Designing a minibinder against an Activator of Hsp90 ATPase homologue domain

The target is the Activator of Hsp90 ATPase homologue 1/2-like C-terminal domain-containing protein.

Target sequence: MTTGNERDGWASFSGTGASQRRVELKRTINAPIRRVWDALTVEMPNWAGTLIEPHEGGRAAQGDADECGEGPVQDGTIKVLQPPYIFEFTWNDSLPDEGLVRYDLTELDEAHTLLTLVQYVPESQVEWAAPGLHQVVERFAIYVETGSVDSIREGRFMELHGIYRAQGLI

Starting binder sequence: LELLKKSKKEREILKKLLKYLKENNASLEETFNEFFKIAKEVEGSKYKGVFPVEFDADVDELYKEVKQ

The predicted pose of the binder on its target:
């Protein structure tokens, strides 16, 4: 049974198989679609720390691969880059269990954009995926609105986890 | 074995968290708060607070192993 959550900015779930869950979050961003697209892609280092090579097949990596033999925390590949609508990439190509991350942008009007973020996770990770997607999109919205993520409170992840648990969503 | 799949920084974070858990009777919330503190110390100026869901699940697994 899938739990339909139609609330703007809240994660919801559906199944795609016995051990795989689709986690989706939709949020209205108060900016024109081309502004949201630039923030999502070219400016991703500023709010998520991910450096991207902005073309299909380009790298999406967090962390410096040159740092004294250390691997990056994230090292994935851009699968789809269709401005201003679709940005899809793998989170970490080195780990076989890292799934696709997909952003879709829909123009609602000249000042509002609907962002849809989707990930597929094993059932064992659903408990963490919901607060995770929520916090990521929340960080993004704050970045678009204010120009930085410096105002994000400590403990937000576990606060969201508690809220999702209390509402029976995870 | 799953540790062999982690980056050097990820392994450092988990080792420091394990030490904290062995020295403290922490709740799950305290465990995650310490995880984020350690991650910020290890990542330094590159820290943005975004981690793979699998890594969050690894923190939970580590917590459960210590609590038995």
């Amino acid at each position: 049974m899938t739990t339909g959550n139609e609330r703007d900015g809240w994660a919801s779930f559906s199944g795609t198989g016995a051990s795989q869950r689709r986690v989706e979050l939709k949020r209205t961003i108060n900016a024109p679609i081309r502004r949201v697209w630039d923030a999502l892609t070219v400016e991703m280092p500023n709010w998520a720390g991910t450096l991207i090579e902005p073309h299909e097949g380009g790298r999406a990596a967090q962390g410096d691969a040159d740092e004294c033999g250390e691997g990056p925390v994230q090292d994935g590949t851009i699968k789809v880059l269709q401005p201003p609508y679709i940005f899809e990439f793998t989170w970490n190509d080195s780990l076989p269990d890292e799934g696709l991350v997909r952003y879709d942008l829909t123009e609602l009007d000249e000042a509002h954009t609907l962002l849809t973020l989707v990930q597929y996770v094993p059932e064992s990770q659903v408990e963490w995926a919901a607060p995770g997607l929520h916090q990521v999109v929340e960080r993004f919205a704050i970045y678009v609105e204010t120009g930085s993520v410096d105002s994000i409170r400590e403990g937000r992840f576990m606060e969201l986890h508690g809220i999702y648990r209390a509402q029976g969503l995870i | 074995l799953e540790l062999l799949k982690k980056s050097k920084k990820e392994r450092e974070i988990l080792k420091k968290l394990l030490k904290y858990l062995k020295e403290n009777n922490a709740s799950l919330e305290e465990t995650f708060n310490e995880f984020f503190k350690i991650a910020k110390e290890v990542e330094g100026s590159k820290y943005k607070g975004v981690f793979p869901v699998e890594f969050d699940a690894d923190v939970d697994e580590l917590y459960k192993e210590v609590k038995q």

Every structure and binding effect here is a computational prediction rather than a measurement.

1. The first trial tests V50I/F55I, and the predicted verdict is strongly detrimental. In the starting binder, Val50 sits in a loop against the target's Arg139, while Phe55 in helix 3 has no lasting target contact. The variant cannot be placed reliably on the target, so contacts cannot tell us which edit does the harm. The starting sequence remains the working design.

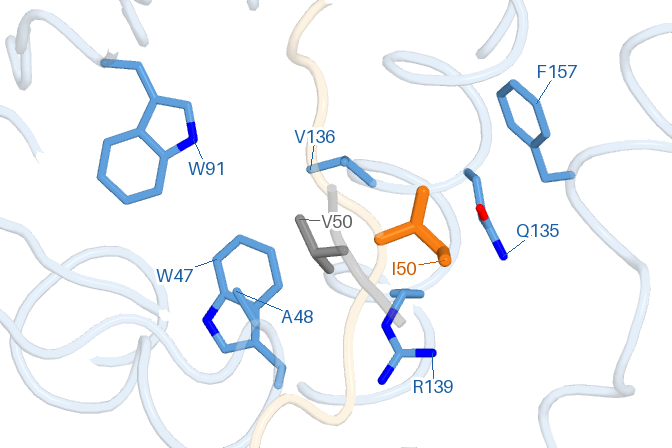
V50I near target residues Trp47, Ala48, Val136 and Arg139, with the old side chain gray, the new one orange and the target's residues blue. Only one of the repeated predictions is pictured each time, with dashes for its possible hydrogen bonds; the discussion ignores those that don't recur across predictions.

2. With K8E/K46N/E54I, predicted affinity falls sharply. Beforehand, binder Lys8 in helix 1 grazes target Cys68, binder Lys46 in the loop forms a salt bridge with target Asp64, and binder Glu54 in helix 3 lies near the like-charged target Glu98. The edits thus remove an attraction as well as a possible repulsion. No dependable binding mode emerges to separate their effects, and all are dropped.

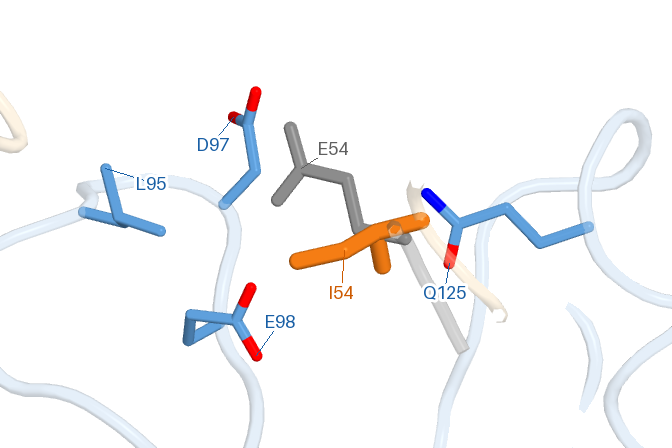
E54I, laid onto the working design's pose, near target Leu95, Glu98 and Gln125.

3. The bottom line on E10M/V50I/V53T is improved predicted binding. The binder shifts on the target. Its Ile50 keeps the valine's contact with target Arg139, adds Ala48 and Val136, and makes a backbone hydrogen bond to Gln62; the extra carbon plausibly fills this largely nonpolar patch better. In helix 3, binder Thr53 stays against target Trp128 and Ala129 but trades contact with Gln125 for a hydrogen bond to Gln119. Binder Met10 in helix 1 only brushes target Val73, while binder Ser7 and Lys9 gain hydrogen bonds to the target backbone. No edit can be credited alone, and all three enter the working design.

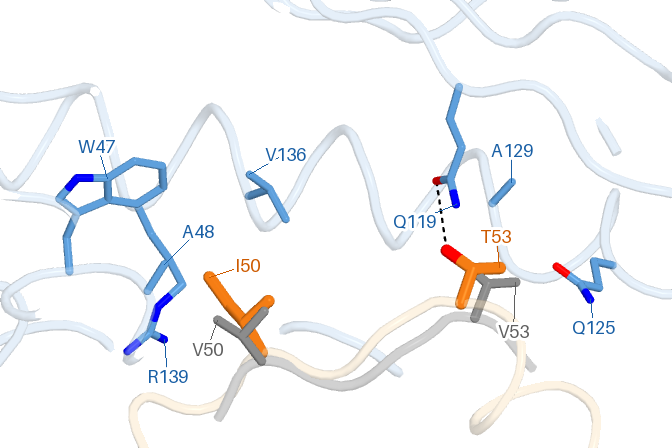
V50I and V53T among target Ala48, Gln119, Ala129, Val136 and Arg139.

4. Swapping in E43L/D56Y is predicted to make a stronger binder. In helix 2, binder Leu43 loses the glutamate's contact with target Val73. In helix 3, binder Tyr56 meets target Trp128 and Phe157 as the aspartate does, but a ring probably suits these aromatic neighbours better than a charge. Binder Lys40 also gains a salt bridge to target Glu154, while binder Ser7 and Lys9 lose their new hydrogen bonds. Both edits are carried forward, their separate shares unknown.

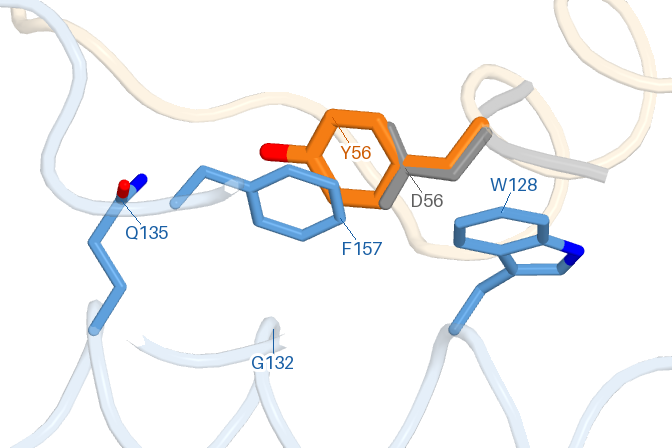
D56Y beside target Trp128, Gly132 and Phe157.

5. For E29R/G49R/F55Y, the computed verdict is strongly detrimental. In the working design, Glu29 in helix 2 touches target Met158, the binder's loop residue Gly49 makes a backbone hydrogen bond to target Gln135, and binder Phe55 now rests on target Val73 and Gln74. Glycine may allow a loop shape that arginine resists, but the variant yields no trustworthy complex in which to check this. The edits are discarded.

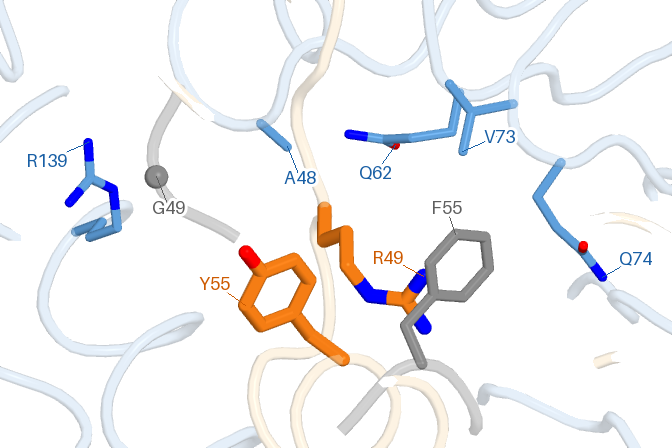
G49R and F55Y, laid onto the working design's pose, near target Ala48, Val73, Gln74 and Arg139.

6. With L14F, predicted affinity stays about where it was. Neither leucine nor phenylalanine at this helix 1 position keeps in contact with the target, so the larger side chain apparently has nothing to add. The working design retains Leu14.

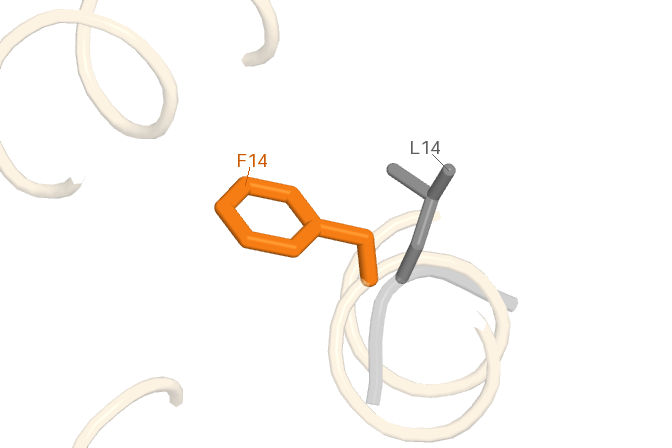
L14F, with no target residue close enough to be drawn.

7. The upshot of S45A is essentially unaffected binding in the model. This loop position engages the target neither with its hydroxyl nor without it. A new contact between binder Lys9 and target Glu67 brings no evident benefit, and the binder keeps Ser45.

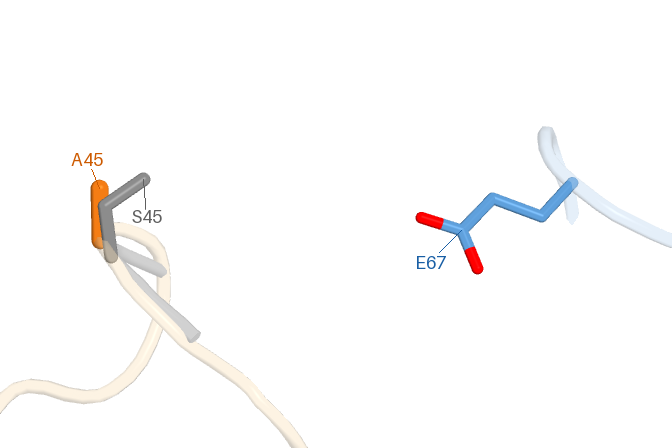
S45A with target Glu67.

8. Swapping in T53I is expected to leave an about equally good binder. Isoleucine gives up the hydrogen bond to target Gln119, keeps Trp128 and Ala129, and reaches Gln125. Extra nonpolar contact may offset the lost bond, or the bond may be worth little. Thr53 stays in the working design.

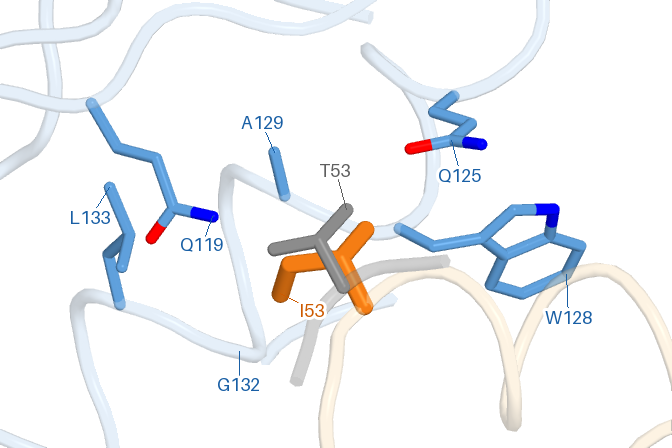
T53I among target Gln119, Gln125, Trp128 and Ala129.

9. The predicted verdict on F32A/E54D is strongly detrimental. Binder Phe32 in helix 2 nestles against target Trp128, Phe157 and Met158, whereas alanine reaches only the methionine. Binder Phe36 also loses target Phe157. Binder Asp54 gains hydrogen bonds to target Gln74 and Asn92, where the glutamate makes only glancing contacts. The lost aromatic packing seems the likelier cause, and neither edit is kept.

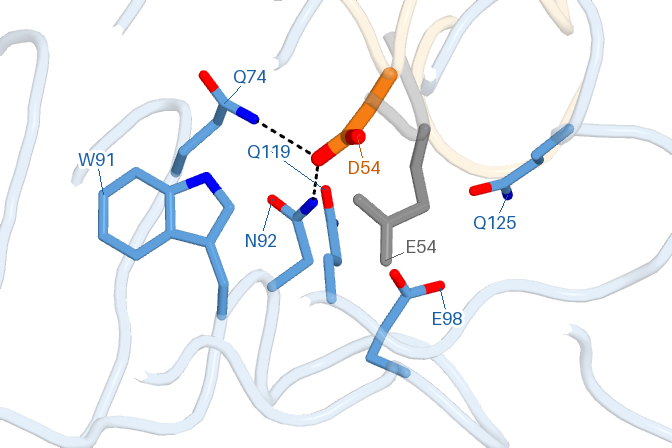
E54D near target Gln74, Asn92, Glu98 and Gln125.

10. With F32H/G49Q/F51E, modelled affinity drops steeply. The edits make the binder's ring at 32 more polar, replace the glycine bonded to target Gln135, and put a charge in place of binder Phe51, a loop residue with no persistent target contact. Without a credible bound structure the cause stays open, and the working design stands.

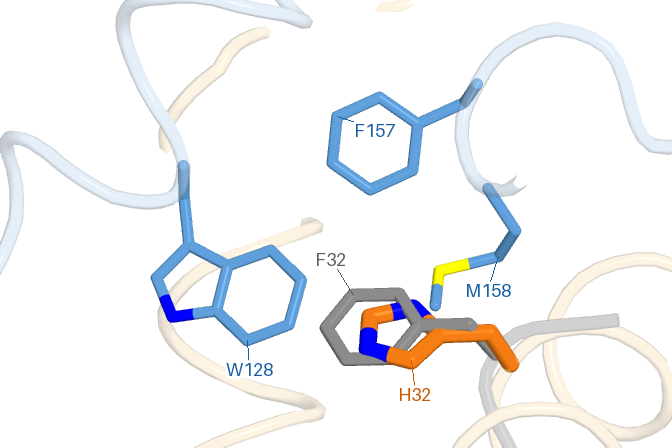
F32H beside target Trp128, Phe157 and Met158.

11. The bottom line on F32H/F36L is much poorer predicted binding. Both helix 2 phenylalanines lie against target Phe157, and neither replacement does: binder His32 retains target Trp128 and Met158, while binder Leu36 merely skims target Glu154. The binder's loop also loses contacts with target Asn46, Trp47 and Gln135. This hydrophobic patch appears to prefer large nonpolar rings, and the pair is rejected.

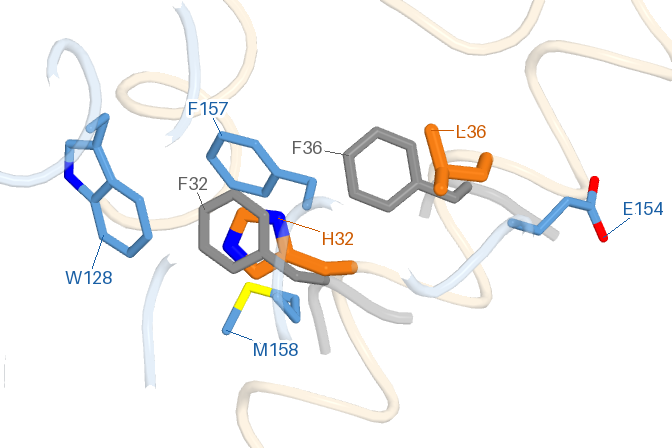
F32H and F36L near target Trp128, Glu154, Phe157 and Met158.

12. Introducing K46R/K48Y leaves predicted binding about as strong as before. Binder Arg46 scarcely reaches target Asp64, the lysine's salt bridge partner. Binder Tyr48 loses target Asn46 but still lies along Trp47, Ala48 and Gly49 and keeps the backbone hydrogen bond to Arg139. The backbone may matter more here than the side chains. Both lysines are retained.

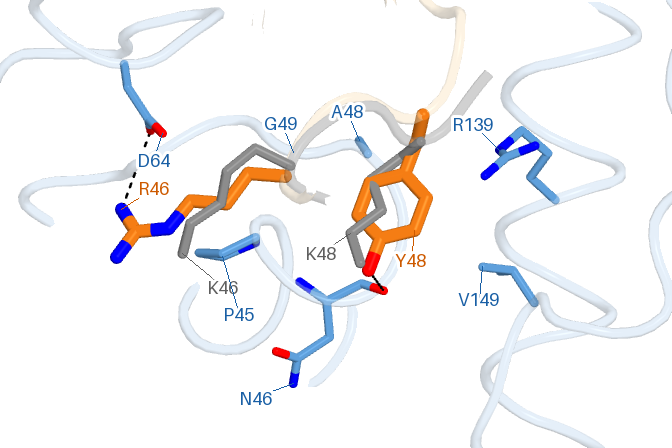
K46R and K48Y near target Asn46, Ala48, Asp64 and Arg139.

13. For K6D/F32V/F36Y, the modelled verdict is strongly detrimental. Binder Asp6, in the N-terminal loop, loses the lysine's hydrogen bond to target Gln74. Binder Tyr36 preserves the contact with target Phe157, but binder Val32 touches only target Met158. Valine, like alanine, seems too short to reach the target's rings, although the other edits may share the blame. None is adopted.

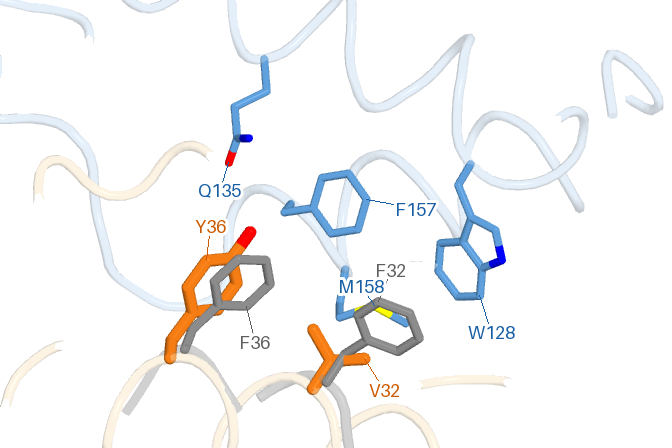
F32V and F36Y beside target Trp128, Phe157 and Met158.

14. With L43A/I50A, computed affinity falls a long way. Binder position 43 has no stable target contact in either form. Binder Ala50 makes a backbone hydrogen bond to target Gln62 but loses the isoleucine's packing against Ala48, Val136 and Arg139. Hydrogen bonds to target Gln135 and Gln119 also disappear, suggesting that bulk at 50 helps seat the binder's loop and helix 3. The edits are set aside.

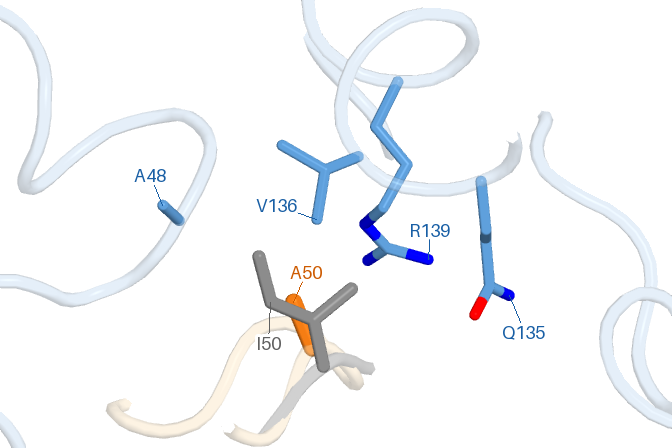
I50A near target Ala48, Gln135, Val136 and Arg139.

15. The upshot of I50P/T53V is much poorer binding in the prediction. Binder Pro50 holds target Val136 and Arg139 but loses Ala48, and binder Val53 keeps target Ala129 while losing Gln119 and Trp128. Binder Gly49 no longer bonds to target Gln135. Since nonpolar isoleucine is tolerated at 53, the rigid proline is the likelier culprit. The working design is unchanged.

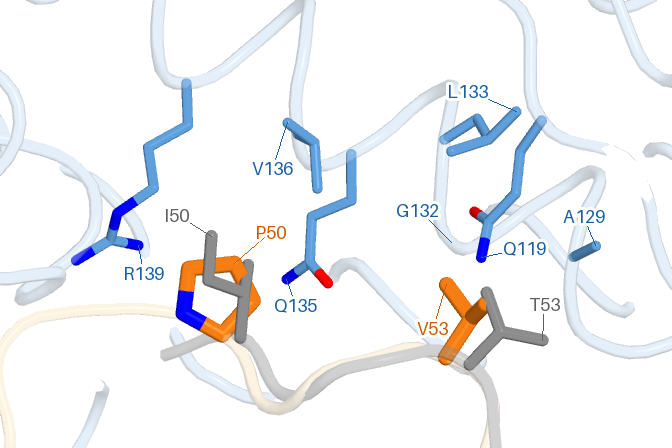
I50P and T53V among target Gln119, Ala129, Val136 and Arg139.

16. Swapping in K9V is predicted to give a stronger binder. In helix 1, binder Lys9 hardly meets target Glu70, whereas valine sits against both Glu70 and Val73. Binder Ser7 regains its hydrogen bond to the backbone of target Val73, binder Leu43 contacts that same valine, and binder Lys8 forms a salt bridge with target Glu70. A compact nonpolar side chain probably lets this region settle onto the target, outweighing the loss of binder Lys46's salt bridge. The edit joins the working design.

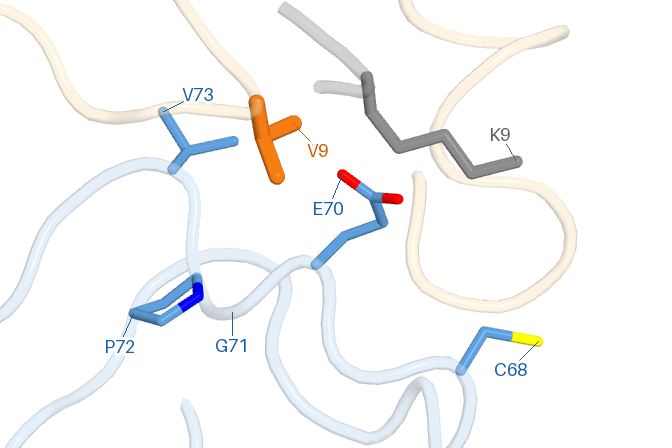
K9V beside target Glu70, Pro72 and Val73.

17. The predicted verdict on V9L is inconsequential. Leucine meets target Glu70 and Val73 just as valine does, so either aliphatic side chain seems sufficient. Binder Lys48 loses a hydrogen bond to the backbone of target Asn46 at no apparent cost. The working design keeps Val9.

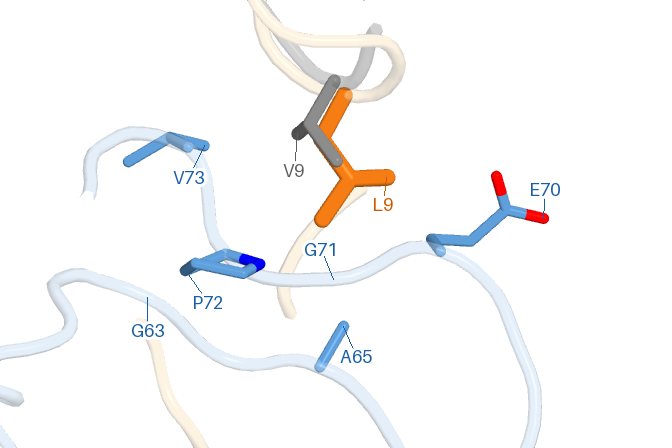
V9L near target Ala65, Glu70 and Val73.

18. With V9F/F32S/F51R, predicted affinity plunges. In the working design, Val9 and now Phe51 both touch target Val73, and binder Phe32 lies against the target's aromatic patch. The variant has no reliable bound arrangement. Losing the ring at 32 fits the earlier failures, but bulk at 9 or charge at 51 could also contribute. The edits are dropped.

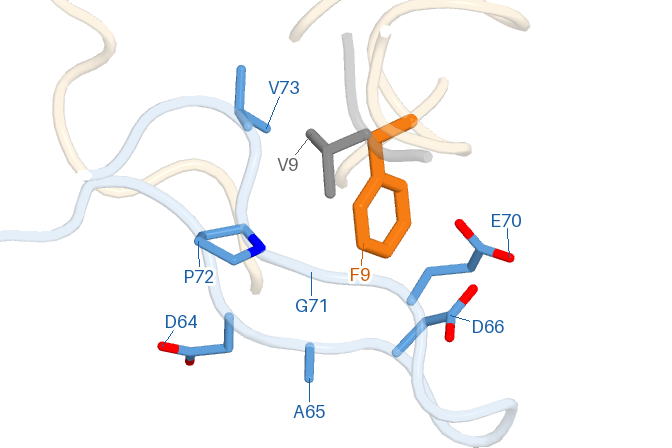
V9F near target Asp64, Glu70, Pro72 and Val73.

The best design overall comes from trial 16. It carries K9V/E10M/E43L/V50I/V53T/D56Y, has a confidently modelled interface, and is predicted to bind far better than the start.

Final binder sequence: LELLKKSKVMREILKKLLKYLKENNASLEETFNEFFKIAKEVLGSKYKGIFPTEFYADVDELYKEVKQ

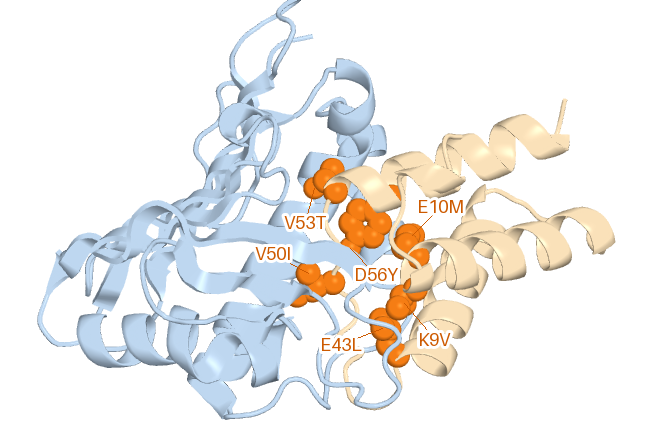
The whole final complex, with the target pale blue, the binder pale orange and the side chains that differ from the start as orange spheres.

The predictions favor a binder that covers three mostly nonpolar areas. Around target Trp128, Phe157 and Met158, they favor aromatic rings, supplied by binder Phe32, Phe36 and Tyr56. At target Ala48, Val136 and Arg139, they favor a bulky aliphatic residue such as binder Ile50, in a loop whose positions 48 to 50 make backbone hydrogen bonds. Around target Val73, they favor valine or leucine over lysine at binder position 9, the only gain traced to a single edit, with binder Ser7, Leu43, Phe51 and Phe55 also in contact. Binder position 53 accepts threonine or isoleucine, and the salt bridge from position 46 appears dispensable.

The predictions argue against small or polar residues at binder position 32 and against alanine or proline at 50. They also suggest caution in replacing binder Gly49, Phe51 or Phe55. Each warning rests on combined edits, and the best supported is to keep the binder's Phe32, since every variant lacking it is predicted to bind far worse.